# Designing a nanobody against a MazZ domain protein

The target is a dATP/dGTP diphosphohydrolase MazZ domain-containing protein from Gammaproteobacteria, or possibly one domain of it.

Target sequence: MMREDTYPGLEADDFGGMTPIGNTIRDAWAFGLLPEGETCGGWTLRALQRVHEQVVAVWEDCEYDTARLPAEWRAAHERIHMAAIARALELGWKPEERELPPVPKPGGRD

The site considered here combines helices and loops, with a mix of nonpolar, aromatic and charged side chains. The binder is a 122-residue nanobody whose framework carries the loops CDR1, CDR2 and CDR3.

Starting nanobody: DVQLVESGGGSVQAGGSLRLSCAASGRTDPNVTDAWFRQAPGKEREFVVAIADSTDRKSYADSVKGRFTISVDNAKDTVYLQMNSLKPEDTAVYYCAAYEPASAYSAFDRYWGLGTQVTVSS

Predicted complex (target, then binder):
């Protein structure tokens, strides 16, 4: 029997979650899909994939534009994201100066 | 859109104090993360301190804890760095940075100031 891979939790993730899974968790907080503060430690990657699908559905509904989010969700998203950046910088995160992709991703800058 | 201008740099003897200011213009969202970085000649730019304005969460590099304090005056859109007990190792160009929410999907915009020189003589 193979053990399913599990997520170690947001605080154990790189730089407090400056990763695709960490972004999904924080978006899920902002959109009310998870209670804020849920770090998802010990969750299976399949369970996190389901959360990711719900998060993507929200972004698709707003055409990946934060200005189209409901006001409460936009405010929470901004607050949560900026706090995450401050924590990541403390942990030594150096956001790469990315070469701009040939076609910029929605929300994929820095 | 956002412009950052540092001021308050200068020369001081070891043990002295300086207060740096970073005036922001063009800022439309008070929910930002402000930070200071520094770069000594021949070295990589390094993190000094950050503050998430909405939560007042402050984060300091170990090398400056207890000596440096970040604060923000939202009414003046100005970020301050109070530097006490300065050491020659603090000699560097200090840059302020601002991280603001972008209009798109989990993105942020980052802005840098032009820098202000701090020189600490022994």
């Amino acid at each position: 029997m193979m053990r399913e891979d599990t997520y170690p939790g947001l605080e154990a993730d790189d730089f407090g979650g400056m990763t695709p899974i960490g972004n999904t968790i924080r978006d899920a907080w902002a959109f009310g899909l998870l209670p804020e503060g849920e770090t998802c430690g010990g969750w299976t990657l399949r369970a996190l994939q389901r959360v990711h699908e719900q998060v993507v559905a929200v972004w698709e509904d707003c055409e990946y534009d934060t200005a189209r989010l409901p006001a409460e969700w936009r405010a929470a998203h901004e607050r949560i994201h900026m706090a995450a950046i401050a924590r990541a910088l403390e942990l030594g995160w150096k956001p790469e100066e990315r070469e701009l992709p040939p076609v910029p991703k929605p929300g994929g800058r820095d | 859109d956002v412009q950052l201008v540092e001021s308050g740099g200068g020369s001081v003897q070891a043990g002295g104090s300086l207060r740096l200011s970073c005036a922001a213009s063009g800022r439309t969202d008070p929910n930002v993360t402000d930070a200071w970085f520094r770069q000594a000649p021949g070295k990589e730019r390094e993190f000094v301190v950050a503050i998430a304005d909405s939560t007042d969460r402050k984060s300091y590099a170990d090398s400056v804890k207890g000596r440096f304090t970040i604060s923000v005056d939202n009414a003046k859109d100005t970020v301050y760095l109070q530097m006490n007990s300065l050491k020659p190792e603090d000699t560097a160009v200090y840059y302020c940075a601002a991280y603001e929410p972008a209009s798109a999907y989990s993105a942020f915009d980052r802005y840098w100031g032009l820098g202000t020189q701090v020189t600490v003589s022994s």

All structures and binding outcomes here come from computation, not measurement. Numbering is sequential along each chain rather than by an antibody scheme, and every substitution is in the nanobody. The starting design, the first running best, has no reliably modelled position on the target.

## Mutant 1

Q: What do S59→Q in CDR2 and Y99→M and F108→H in CDR3 do together?

A: Predicted affinity is lower, so the starting design stays. CDR3 trades one aromatic ring for a flexible chain and another for a more polar ring, but neither design docks reliably, so contacts offer no explanation.

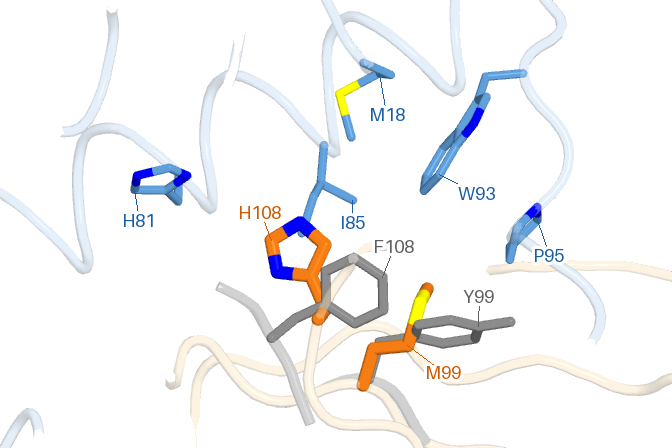
Y99→M and F108→H near target I85, W93 and P95, with the old binder overlaid on the new pose; old side chains are gray, new ones orange and target residues blue. In every panel, a dashed line is a polar contact in that particular model; the text counts only contacts that most of the models share.

## Mutant 2

Q: How does the nanobody fare with D56→G in CDR2 and P101→L in CDR3?

A: The pair lowers predicted affinity and is dropped. Adding glycine and removing proline can both loosen loops, though without a dependable pose that is only a possibility.

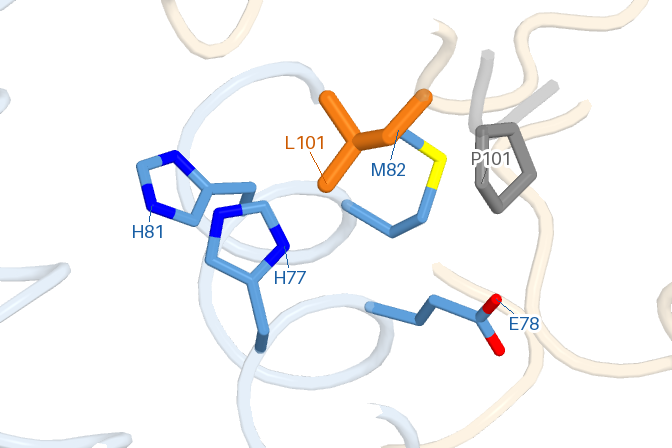
P101→L beside target H77, E78, H81 and M82.

## Mutant 3

Q: What about N31→F in CDR1, with F108→L and D109→G in CDR3?

A: This mutant has lower predicted affinity than the start. CDR1 gains a ring while CDR3 loses a ring and a charge, and the placement remains uncertain.

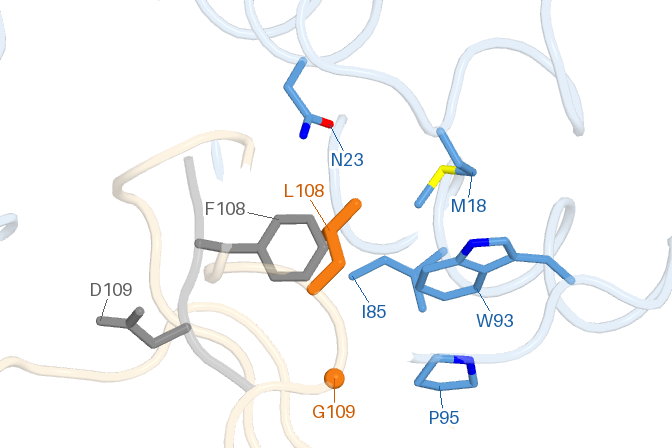
F108→L and D109→G near target I85, W93 and P95, with the old binder overlaid on the new pose.

## Mutant 4

Q: What does P101→F do alone?

A: Predicted affinity comes out lower. A bulky aromatic replaces the rigid CDR3 proline, but there is no trustworthy interface to show why it fares worse.

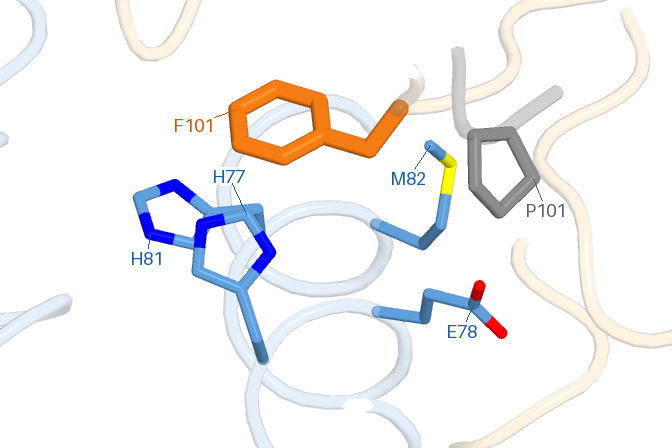
P101→F beside target H77, E78, H81 and M82.

## Mutant 5

Q: And V32→L in CDR1?

A: It gives lower predicted affinity and is set aside. Leucine adds a carbon and moves the branch away from the backbone; with docking unresolved, the cause is unclear.

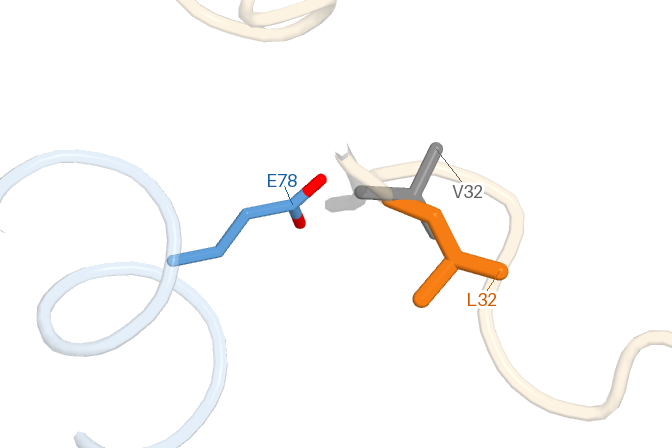
V32→L near target E78, with the old binder overlaid on the new pose.

## Mutant 6

Q: What follows from A35→V in CDR1, plus A104→I and D109→L in CDR3?

A: Predicted affinity is lower than the start's. All three substitutions add hydrophobic surface, yet no clear binding mode emerges.

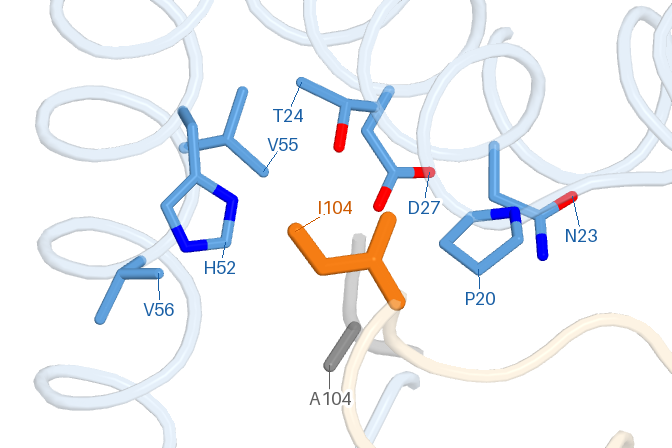
A104→I near target N23, D27, H52 and V56, with the old binder overlaid on the new pose.

## Mutant 7

Q: How do S54→L in CDR2 and S106→T in CDR3 compare with the start?

A: They leave predicted affinity lower, and the start remains the running best. Both serines become bulkier, but the pose is too uncertain to interpret.

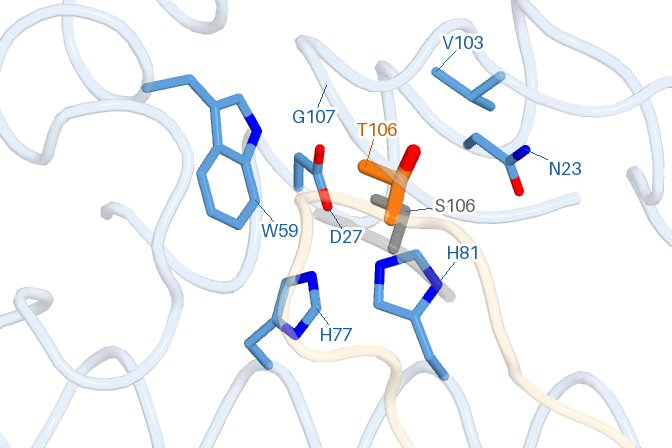
S106→T near target W59, H77 and H81.

## Mutant 8

Q: What happens with P30→S and T33→V in CDR1, plus R110→L in CDR3?

A: Predicted affinity is far higher, and all three enter the new running best. The nanobody now takes a defined position. Its V33, with a methyl where threonine has a hydroxyl, rests against I85 on a target helix, a good nonpolar match. Its L110 only grazes target L100, and its S30 makes no consistent contact.

Removing polar groups from a hydrophobic face plausibly helps, as might releasing the proline's constraint on CDR1. Because the substitutions arrive together, none can take the credit alone.

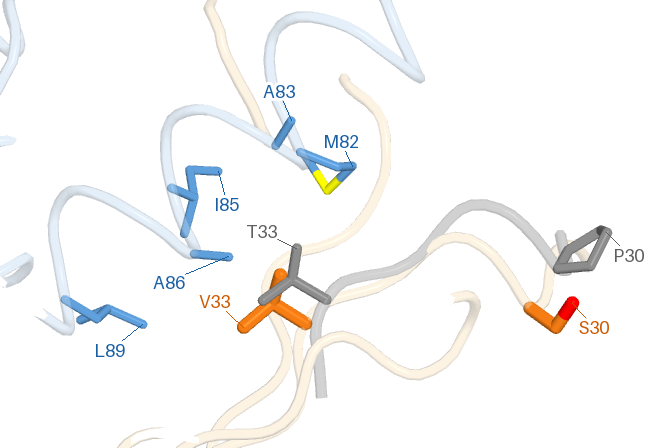
T33→V and P30→S with target M82, I85, A86 and L89.

## Mutant 9

Q: What is the effect of Y99→Q in CDR3?

A: Predicted affinity is much lower, so tyrosine stays. In the running best its ring lies against target I85, W93 and P95; with glutamine, the defined pose disappears. A polar amide is probably a poor cover for this hydrophobic patch.

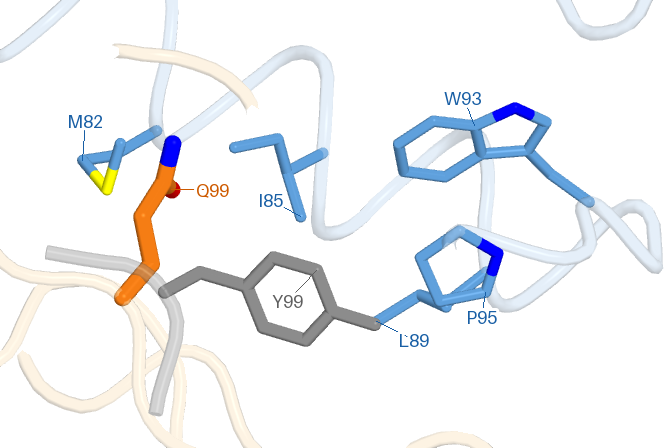
Y99→Q near target I85, W93 and P95, with the mutant overlaid on the earlier pose.

## Mutant 10

Q: Where does T55→L in CDR2 leave the design?

A: With higher predicted affinity, as the new running best. Threonine has no lasting contact here, whereas the longer leucine reaches target A83, whose small nonpolar side chain leaves room for it. The nanobody's L110 also settles against target P95. The gain likely reflects this wider hydrophobic contact.

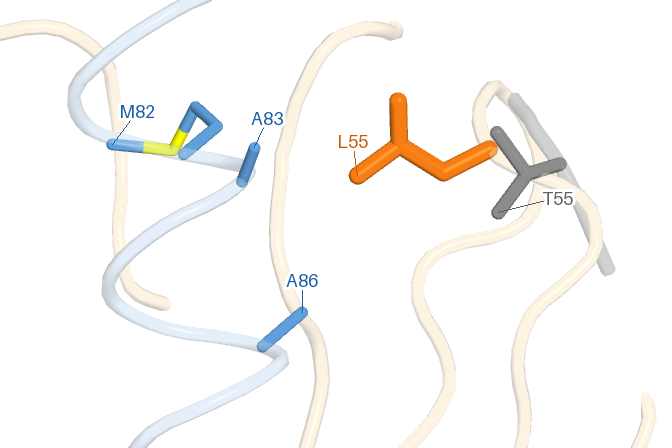
T55→L beside target M82, A83 and A86.

## Mutant 11

Q: What comes of R57→Q in CDR2 with A102→L in CDR3?

A: Predicted affinity falls far lower, and neither is kept. In the running best, nanobody R57 forms a salt bridge with target E90, despite the like charge of target R87 nearby, and the backbone of nanobody A102 hydrogen-bonds to target T66. The mutant no longer docks convincingly. Glutamine cannot supply the charge, and leucine may crowd the loop; either could be responsible.

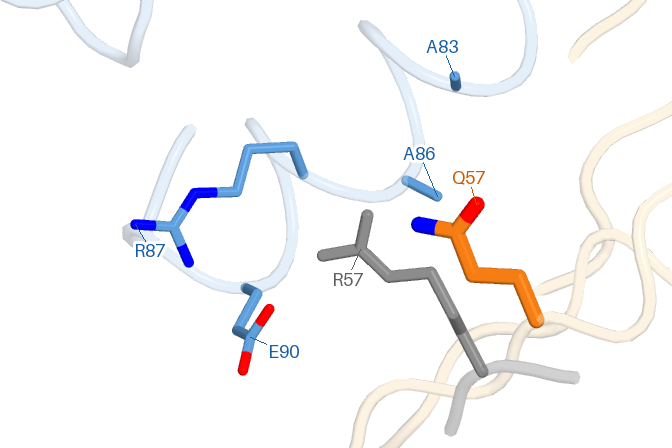
R57→Q beside target A86, R87 and E90.

## Mutant 12

Q: How does the design respond to A104→R and F108→Y, both in CDR3?

A: Predicted affinity is higher, and both join the running best. Tyrosine preserves the ring's packing against target I85 and W93, and adds a hydrogen bond to target E99. Arginine, like the alanine before it, only brushes target W59, Y64 and T66, now along with E63. The hydrogen bond is an appealing explanation, but a positive charge near that acidic residue could also contribute.

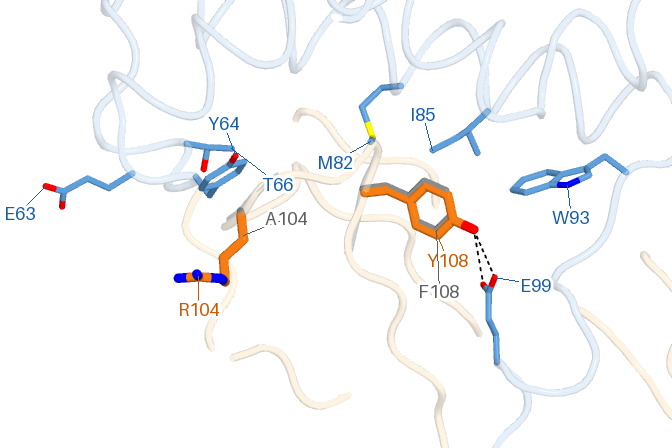
F108→Y and A104→R with target E63, Y64, I85, W93 and E99.

## Mutant 13

Q: What if each CDR changes, through V32→L, S59→F and A107→R?

A: The result is much lower predicted affinity, and the running best stands. Beforehand, nanobody V32 lightly touches target M82, nanobody S59 sits against target E90, and nanobody A107 meets target H81. Afterwards, no reliable pose remains. Every replacement is larger, so crowding is a reasonable guess, though its location is unknown.

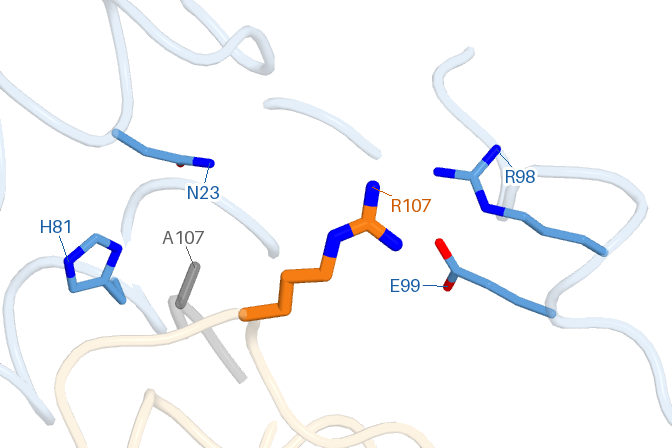
A107→R near target N23, H81, R98 and E99, with the mutant overlaid on the earlier pose.

## Mutant 14

Q: What does Y105→G in CDR3 do?

A: Predicted affinity is about unchanged, and the running best keeps tyrosine. Glycine gives up the ring's packing against target W59 and Y64 but retains the backbone-to-backbone hydrogen bond with Y64.

Elsewhere, nanobody R104 gains a hydrogen bond to the backbone of target E63, while nanobody R45 leaves target L100 and nanobody S106 loses its backbone hydrogen bond to target H77. The ring seems dispensable, perhaps because the backbone pairing matters more or the new bond compensates.

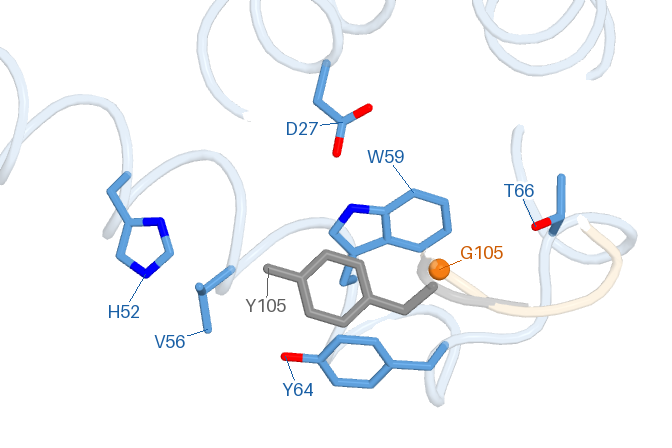
Y105→G beside target W59, Y64 and T66.

## Mutant 15

Q: How about V33→M in CDR1 with Y105→F in CDR3?

A: Predicted affinity is far lower, so both are discarded. Valine fits against target M82, I85 and A86; the longer methionine loses M82 and reaches L89. Phenylalanine keeps the tyrosine's contacts.

Nanobody R57 and Y99 lose their packing against target R87 and L89 respectively, although nanobody L55 gains target M82 and nanobody S59 hydrogen-bonds to target E90. Since position 105 tolerates even glycine, methionine is the likelier cause, but it is not tested alone.

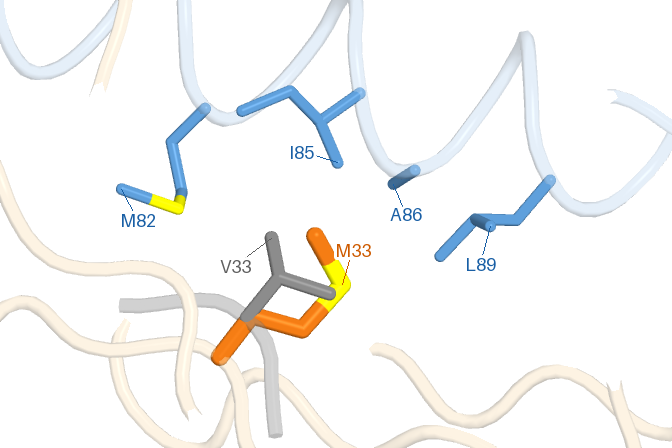
V33→M beside target M82, I85, A86 and L89.

## Mutant 16

Q: What does Y99→I in CDR3 bring?

A: Lower predicted affinity, so tyrosine is retained. Isoleucine still meets target I85 and L89 but exchanges W93 for P95, and the pose shifts. Nanobody N31 and L55 gain target M82, and nanobody S59 hydrogen-bonds to target E90. However, nanobody V33, R45 and A102 lose their respective contacts with target A86, L100 and T66.

Taken with the glutamine result, this suggests that a nonpolar side chain keeps the nanobody docked, while a broad ring reaching target W93 seats it better.

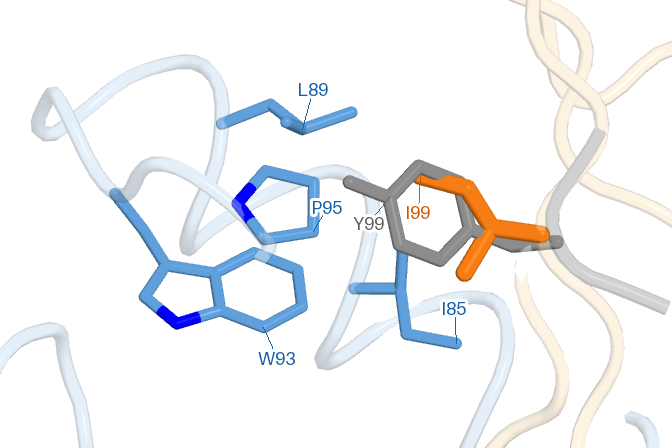
Y99→I beside target I85, L89, W93 and P95.

## Mutant 17

Q: What results from S59→T in CDR2 with A102→Q in CDR3?

A: This pair makes predicted affinity much lower and is not carried forward. Threonine still lies against target E90, and glutamine keeps the backbone hydrogen bond to target T66. Nanobody P101 gains target M82, while nanobody V33 loses target A86 and nanobody S106 loses its backbone bond to target H77. These modest changes do not readily explain so large a drop.

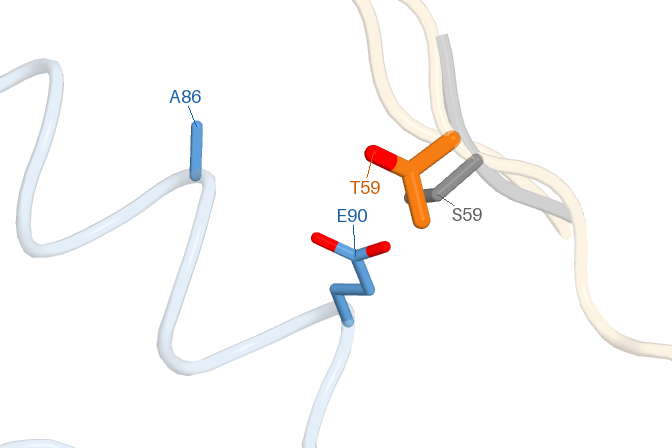
S59→T beside target A86 and E90.

## What this target wants from a binder

The best design overall is mutant 12, carrying P30→S, T33→V, T55→L, A104→R, F108→Y and R110→L. Its predicted affinity is far higher than the start's, and its interface is modelled with confidence.

Final nanobody: DVQLVESGGGSVQAGGSLRLSCAASGRTDSNVVDAWFRQAPGKEREFVVAIADSLDRKSYADSVKGRFTISVDNAKDTVYLQMNSLKPEDTAVYYCAAYEPASRYSAYDLYWGLGTQVTVSS

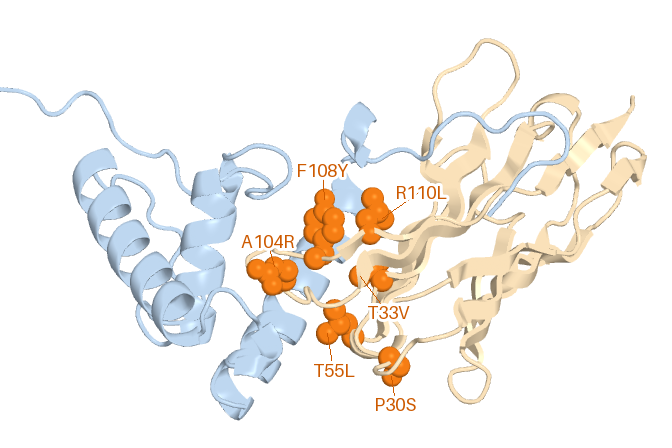
The whole final complex, with the target pale blue, the nanobody pale orange and side chains that differ from the start as orange spheres.

The predictions favor nonpolar cover for the target's helix face from M82 to L89 and its adjoining W93 and P95. On the nanobody, that means a compact valine at 33, leucine at 55 and 110, and aromatic rings at 99 and 108, the latter with a hydroxyl for target E99. Framework residues F37, F47 and W112 extend the cover.

Polar contacts flank this patch. Nanobody R57 and E44 form salt bridges with target E90 and K94 respectively, and the CDR3 backbone hydrogen-bonds to target Y64, T66 and H77. The ring at nanobody position 105 appears optional.

The predictions disfavor replacing nanobody Y99 with a polar or branched side chain. More tentatively, because these substitutions come in combinations, they argue against lengthening its residue 33, neutralizing 57, or enlarging the small residues at 59, 102 and 107. Added hydrophobic bulk appears to help where it has both room and a nonpolar partner.